Student: The target is the PDZ domain of human PDZ domain-containing protein 7: SVRVEKSPAGRLGFSVRGGSEHGLGIFVSKVEEGSSAERAGLCVGDKITEVNGLSLESTTMGSAVKVLTSSSRLHMMVRRMGR

The starting nanobody, numbered sequentially like the target, is: EVQLVESGGGLVQPGGSLTLSCAASGFISSILIMAWYRQAPGKKRELVAFISNAGLREYMDSVKGRFTISRDNAKNSVYLQMNSLRAEDTAVYYCAALSRGSNDASWGQGTLVTVSS

A model of the two together, with the target as the first chain:
């Protein structure tokens, strides 16, 4: 699991791609240098499966973004595989 | 811009095997996910399998244990090994890529797989 806090300016610190409109989950596409996300160990290619108790396994991109932006603190479950 | 070209489709008997290939070109350094989709006549296109740039692989339930997705980075290609084929696997199979910079996928033209006695 990964805990991420938004910056004082409200920025998320990472970007996502995917969504149920592609039949996909939600994946990290970018992690901003110096962000809480980077310090928490979030990596490009991670699949975000849950945020604050809500599943992102079958959400649209729009719904996932709403969940990710709805709180200043995010408790996320992620999956990754080594190379 | 990413271009994708599928190959390897054909006619095969039930229980047979095929390997599909998808060669990627263009701005391939930006690719986050490569995936195979399929669409049977009269049905919605569905995700079959994907592989992420970090190596995470997932499959739809009906193909687990029969299909394997793999990647050859030297050739910028992904493959779908399809074993124990069934009539319900008959479809046009599409390769797709999702890049880090956009949520719009790039698509190949498709390759037909027919499983018939």
């Amino acid at each position: 699991s990964v805990r991420v806090e938004k910056s004082p300016a409200g920025r998320l610190g990472f970007s996502v791609r995917g969504g149920s409109e592609h039949g996909l989950g939600i994946f990290v596409s970018k992690v901003e240098e110096g962000s809480s996300a980077e310090r928490a160990g979030l990596c490009v290619g991670d699949k975000i499966t849950e945020v604050n108790g809500l599943s992102l396994e079958s959400t649209t991109m729009g719904s996932a973004v709403k969940v990710l932006t709805s709180s200043s603190r995010l408790h996320m479950m992620v999956r990754r595989m080594g190379r | 811009e990413v271009q994708l070209v599928e190959s390897g489709g054909g006619l095969v008997q039930p229980g047979g095997s095929l390997t599909l290939s998808c060669a990627a070109s263009g701005f391939i350094s930006s690719i986050l996910i490569m995936a195979w989709y399929r669409q049977a006549p009269g049905k919605k296109r569905e995700l079959v399998a994907f592989i992420s740039n970090a190596g995470l692989r997932e499959y739809m339930d009906s193909v687990k244990g029969r299909f394997t997705i793999s990647r050859d980075n030297a050739k910028n290609s992904v493959y779908l090994q399809m074993n124990s084929l069934r009539a319900e696997d008959t479809a046009v199979y599409y390769c797709a890529a999702l890049s880090r910079g956009s949520n719009d996928a790039s698509w190949g033209q498709g390759t037909l797989v027919t499983v018939s006695s």

Tutor: All structures and binding outcomes here come from computation, not measurement.

Student: Would the Ala54Gly/Ser99Leu/Ala105Leu mutant lose grip on the target?

Tutor: No, its predicted grip tightens greatly, making it the running best. In the binder's CDR3 loop, Leu105 packs against target His22, which alanine hardly reached. Gly54 gives up packing on target Gly45, position 99 still only grazes target Arg17, and binder Arg100 leaves target Ser29. Covering the histidine ring plausibly helps, but the three substitutions share the credit.

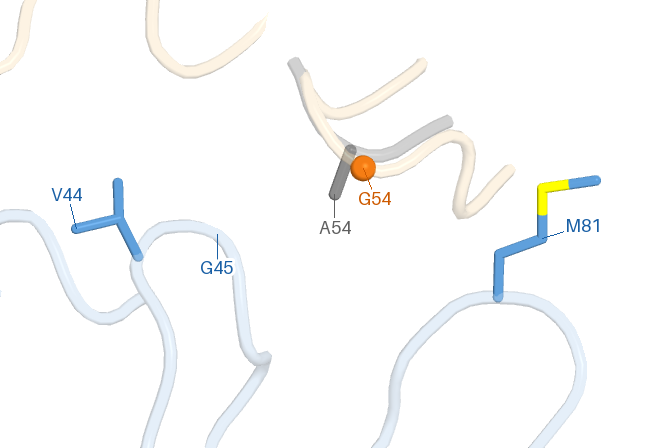
Ala54Gly near target Val44, Gly45 and Met81, with old side chains gray, new ones orange and target residues blue. Only one of the repeated predictions is pictured each time, with dashes for its possible hydrogen bonds; the discussion ignores those that don't recur across predictions.

Student: Does Leu32Thr/Leu99Gln bind more poorly than the running best, as my colleague thinks?

Tutor: Yes, predicted binding is far weaker. Binder Leu32 rests against target Arg17 and Ser29, and a smaller, polar threonine may not fill that space. The mutant cannot be placed reliably, however, so its contacts are unknown, and Gln99 may also contribute.

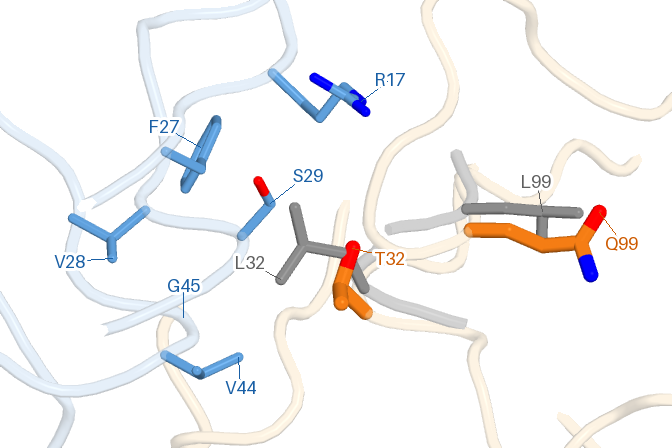
Leu32Thr/Leu99Gln laid onto the earlier pose, near target Arg17, Phe27 and Ser29.

Student: What is the expected outcome of Arg57Ile/Arg100Trp/Ser102Tyr?

Tutor: Probably diminished binding. Trp100 keeps the backbone hydrogen bond to target Arg17 but loses the packing that arginine made on target Val44. Position 57 still has no steady contact, and 102 only brushes target Arg17, so the added aromatic bulk seems to buy nothing.

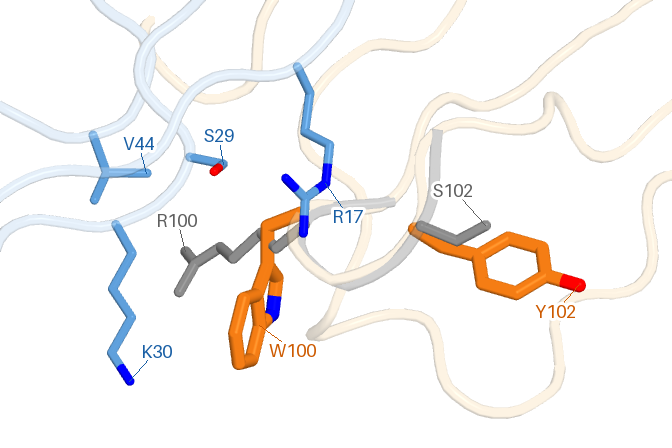
Arg100Trp/Ser102Tyr near target Arg17, Ser29, Lys30 and Val44.

Student: Would Asn53Ser/Gly101Thr loosen the grip?

Tutor: No, the modelled grip tightens, and this becomes the running best. Ser53, like the asparagine, only skims target Val44 and Gly45. Thr101 loses glycine's backbone hydrogen bond to target Arg17, while binder Arg100 regains target Ser29. These contacts do not clearly explain the gain, though replacing a flexible glycine might steady CDR3.

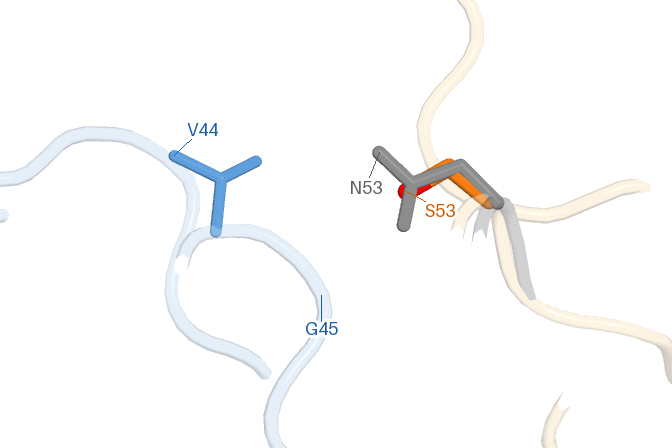
Asn53Ser beside target Val44 and Gly45.

Student: My colleague expects poorer binding from Glu58Tyr/Leu99Tyr. Is that so?

Tutor: Yes, far poorer in the prediction. Binder Glu58, in CDR2, forms salt bridges with target Lys47 and Arg79, whereas neutral Tyr58 finds no lasting contact. Tyr99 stays marginal. Losing the charge pairing is the likely cost, despite new packing of binder Leu32 on target Phe27 and binder Arg100 on target Val44.

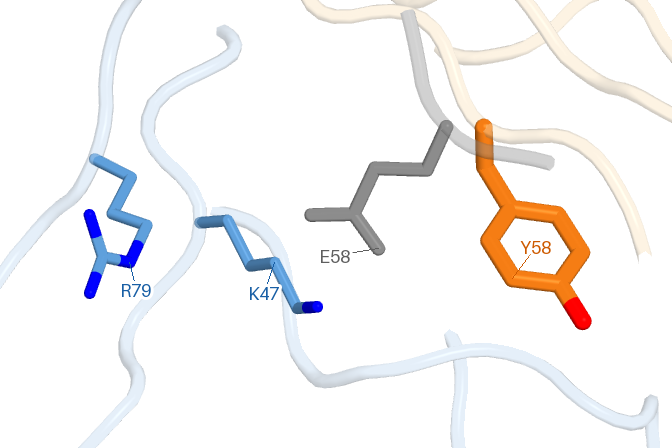
Glu58Tyr beside target Lys47 and Arg79.

Student: What should I expect from Gly54Ser/Asn103Asp?

Tutor: Weaker predicted binding. Binder Asn103 packs against target Arg17, hydrogen-bonds to the backbone of target Gly18, and uses its own backbone to bond to target His22. Asp103 keeps only the last of these, adding a salt bridge to Arg17. Ser54 gains a hydrogen bond to the backbone of target Gly45. Aspartate lacks the amide's hydrogen bond donor, which may outweigh both gains.

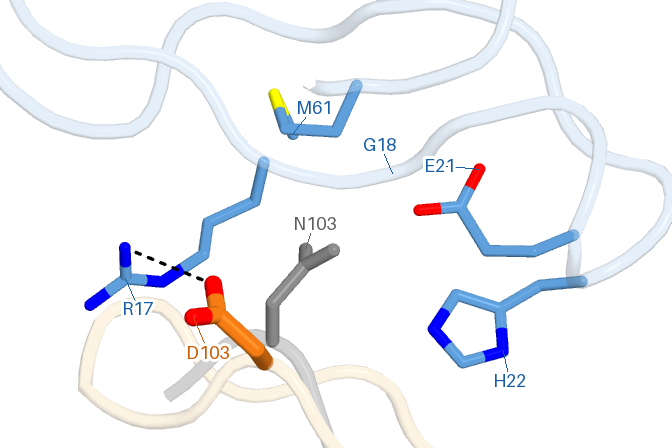
Asn103Asp among target Arg17, Gly18 and His22.

Student: If Leu99Gln/Thr101Glu/Asn103Ser were made, would it lose grip?

Tutor: Yes, its grip is predicted to loosen greatly. Ser103 retains the backbone bond to target His22 but seems too short to pack against target Arg17 or bond to target Gly18. Gln99 and Glu101 hardly touch Arg17, like their predecessors. The visible loss is at 103, although this mutant does not isolate it.

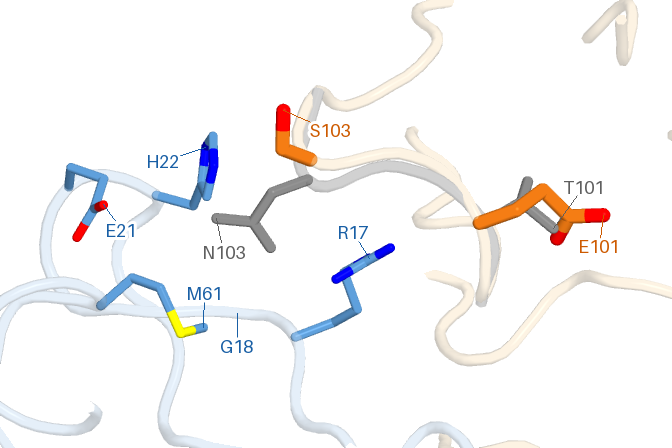
Asn103Ser/Thr101Glu near target Arg17, Gly18 and His22.

Student: Is my colleague right that Arg57Thr/Asn103Asp binds less well than the running best?

Tutor: Yes, computed binding is weaker. Thr57 loses only a glancing contact with target Met81. Asp103 again trades the bond to target Gly18 and packing on target Arg17 for a salt bridge, suggesting that an opposite charge need not beat a well-placed neutral amide.

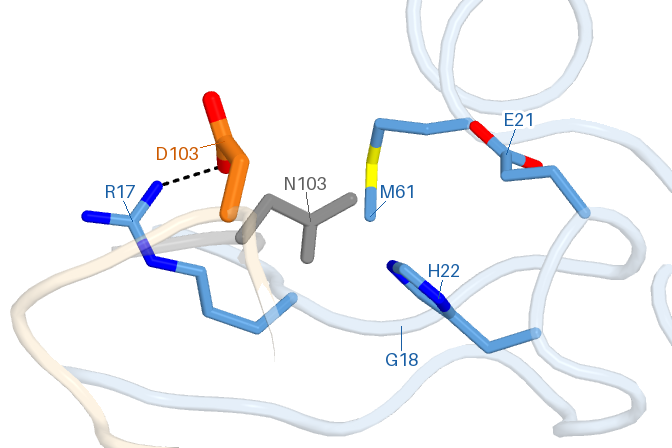
Asn103Asp with target Arg17, Gly18, Glu21 and His22.

Student: What is the expected outcome of Glu58Arg/Leu98Val?

Tutor: Probably much diminished binding. Arg58 puts a positive charge beside target Lys47 and Arg79, so attraction presumably turns into repulsion. The shorter Val98 also loses leucine's packing against target Arg17. Either could hurt, and a new contact between binder Leu56 and target Phe27 does not make up the difference.

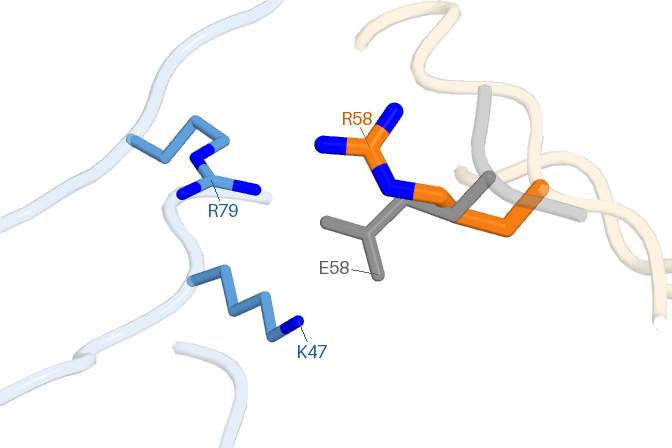
Glu58Arg beside target Lys47 and Arg79.

Student: Would Leu56Ile/Asn103Asp lose grip?

Tutor: Yes, the predicted grip loosens. Binder Leu56 lies against target Lys47 and Arg79, while Ile56 keeps only Arg79. Binder Glu58 also stops packing on Lys47, though binder Leu32 and Ser52 gain target Phe27. This time Asp103 both packs and pairs with target Arg17, yet still lacks the bond to target Gly18, pointing to that bond as a recurring cost.

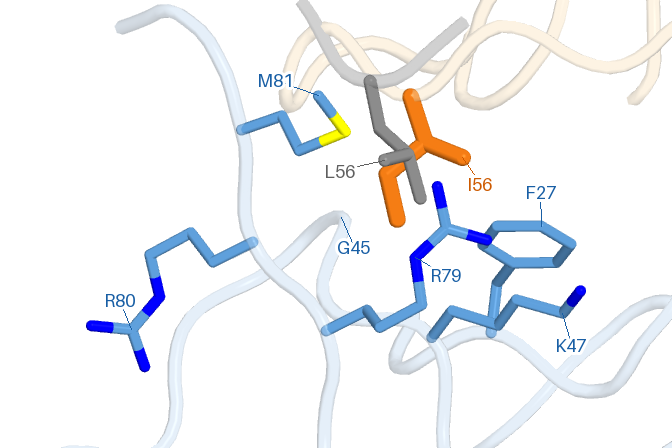
Leu56Ile near target Phe27, Lys47 and Arg79.

Student: My colleague thinks Gly55Ala/Thr101Glu/Asn103Glu binds more poorly. Do you agree?

Tutor: Yes, it is predicted to bind far more poorly. Glu103 holds only the backbone bond to target His22, losing the contacts with target Arg17 and Gly18 without forming a salt bridge. Ala55 and Glu101 remain peripheral. Placing acids near an arginine apparently achieves little without suitable geometry.

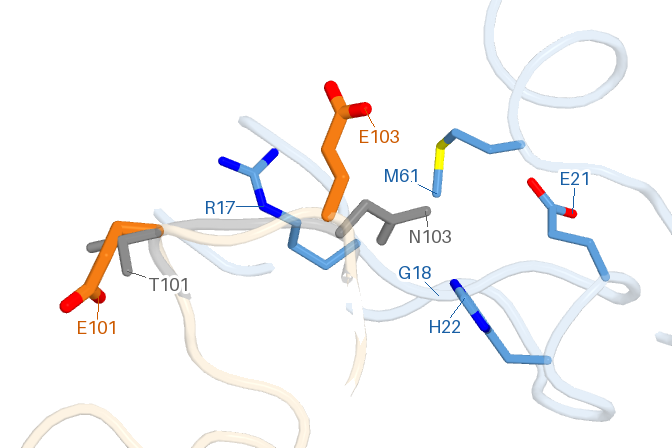
Asn103Glu/Thr101Glu near target Arg17, Gly18 and His22.

Student: How is Gly55Lys/Asn103Phe expected to fare?

Tutor: Modelled binding falls sharply. The pose shifts, with Phe103 lying against target Arg17, Phe27, Ser29, Val44 and Gly45 but making none of asparagine's hydrogen bonds. Binder Leu32 moves from target Arg17 and Ser29 to Phe27, Gly45 and Met81, binder Phe50 leaves target Phe27, and Lys55 finds no stable partner. Broad packing seems a poor replacement for polar contacts that position the loop.

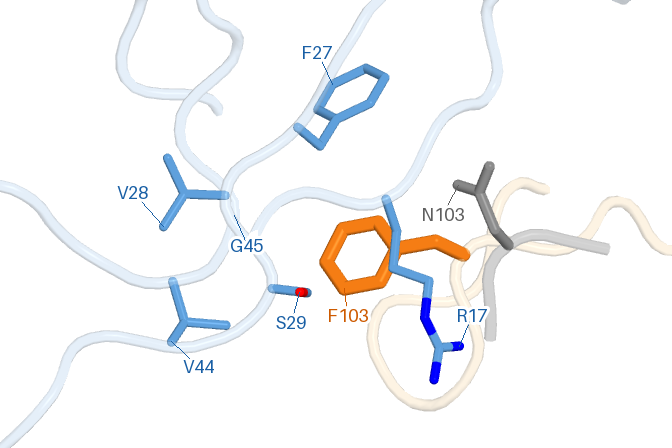
Asn103Phe, with the old binder laid onto the new pose, near target Arg17, Phe27 and Val44.

Student: Would Leu99Ile/Ser102Asp/Leu105Val weaken the grip?

Tutor: Yes, the computed grip loosens. Val105 still packs against target His22, positions 99 and 102 still graze target Arg17, and binder Leu56 even gains target Arg80. Valine might cover the histidine less fully, but the contacts leave this result unexplained.

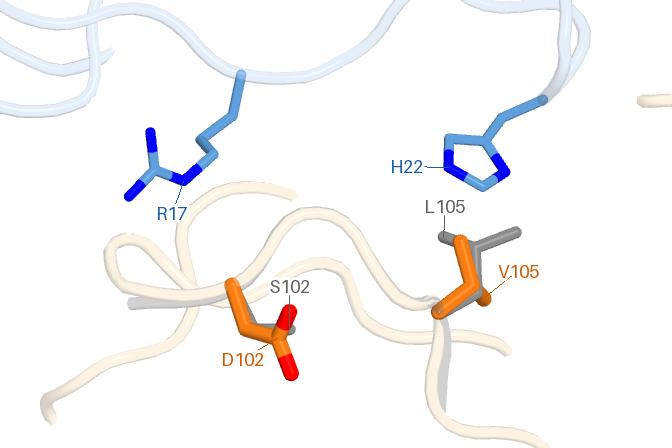
Leu105Val/Ser102Asp near target Arg17 and His22.

Student: Is Phe50Leu/Leu98Trp a poorer binder, as my colleague suspects?

Tutor: Yes, by a large predicted margin. Leu50 keeps target Phe27 but loses target Leu24. Trp98 spreads beyond target Arg17 onto Gly18, His22 and Leu24, while binder Asn103 loses its packing and hydrogen bonds. The bulky ring may crowd the asparagine out, and new contacts from binder Ser52 and Leu56 do not compensate.

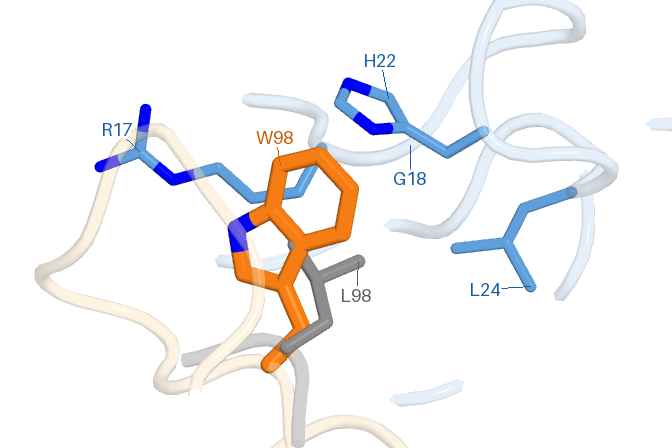
Leu98Trp among target Arg17, Gly18, His22 and Leu24.

Student: What is expected of Leu56Val/Leu98His/Asn103Ser?

Tutor: Much weaker predicted binding. No dependable pose emerges, so the new contacts are unknown. The substitutions remove the leucine lying on target Lys47 and Arg79 along with side chains that pack on target Arg17, plausibly weakening both patches at once.

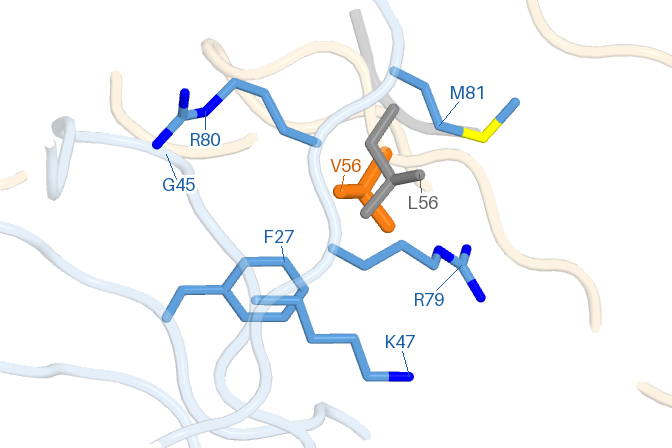
Leu56Val near target Phe27, Lys47 and Arg79.

Student: Would Leu56Ile/Arg100Glu lose grip on the target?

Tutor: Yes, its grip is expected to loosen. Glu100 preserves the backbone bond to target Arg17 but no longer packs against target Ser29. Ile56 keeps target Lys47 and Arg79 and adds Arg80, and binder Ser52 gains target Phe27. That makes position 100 the likelier cause, though isoleucine is not cleared.

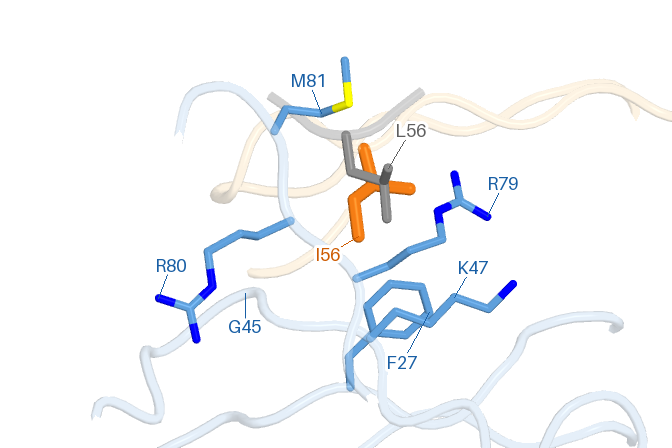
Leu56Ile beside target Lys47, Arg79 and Arg80.

Student: Does Glu58Leu/Thr101Gly/Asn103Asp bind more poorly, as my colleague believes?

Tutor: Yes, predicted binding is far poorer. The pose is too uncertain to read contacts from. Chemically, Leu58 cannot form salt bridges with target Lys47 and Arg79, the Asp103 side chain cannot donate a hydrogen bond to target Gly18, and Gly101 may make the loop more mobile.

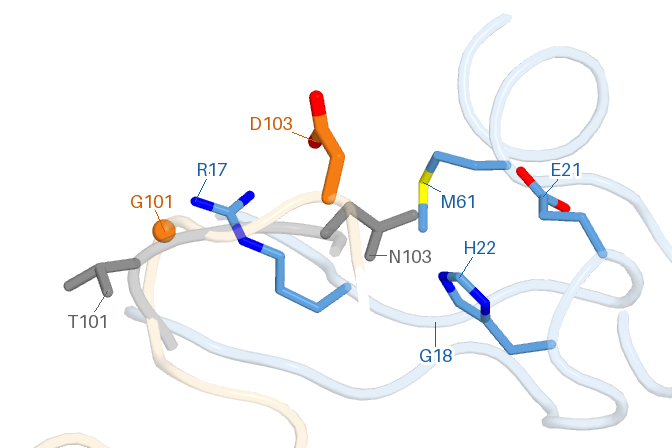
Asn103Asp/Thr101Gly laid onto the earlier pose, near target Arg17, Gly18 and His22.

Student: Which design is best overall?

Tutor: The one carrying Asn53Ser/Ala54Gly/Ser99Leu/Gly101Thr/Ala105Leu. It has a confidently modelled interface and is predicted to bind far better than the start: EVQLVESGGGLVQPGGSLTLSCAASGFISSILIMAWYRQAPGKKRELVAFISSGGLREYMDSVKGRFTISRDNAKNSVYLQMNSLRAEDTAVYYCAALLRTSNDLSWGQGTLVTVSS

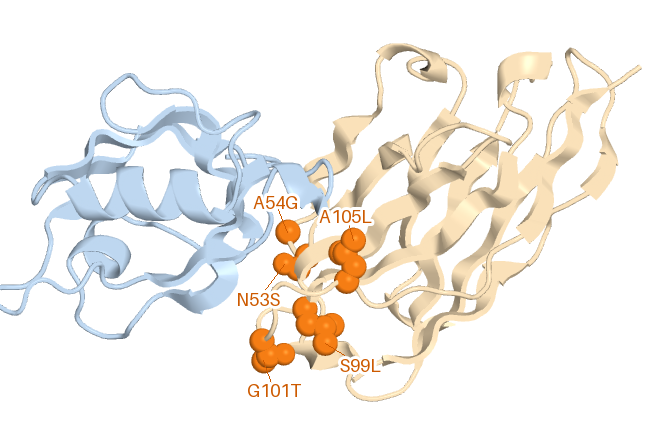
The final complex, with the target pale blue, the binder pale orange and side chains that differ from the start as orange spheres.

Student: What does this target want from a binder?

Tutor: The predictions favor an acidic side chain at binder position 58, facing target Lys47 and Arg79, with binder Leu56 packed alongside. At 103 they favor asparagine, whose amide reaches the backbone of target Gly18 while its own backbone bonds to target His22.

Around these, they favor snug packing. Binder Leu32 and Leu98 rest on target Arg17, and binder Arg100 bonds to it through the backbone while touching target Ser29. Binder Ile33, Leu47 and Phe50 cover the hydrophobic patch of target Leu24 and Phe27. Binder Leu105 lies against target His22, whose backbone bonds to binder Tyr37.

Because the substitutions come in groups, each preference is an inference. With that caution, the predictions argue against a neutral or positive residue at 58, against acids, serine or phenylalanine at 103, and against exchanging the packing leucines for smaller, polar or much bulkier side chains.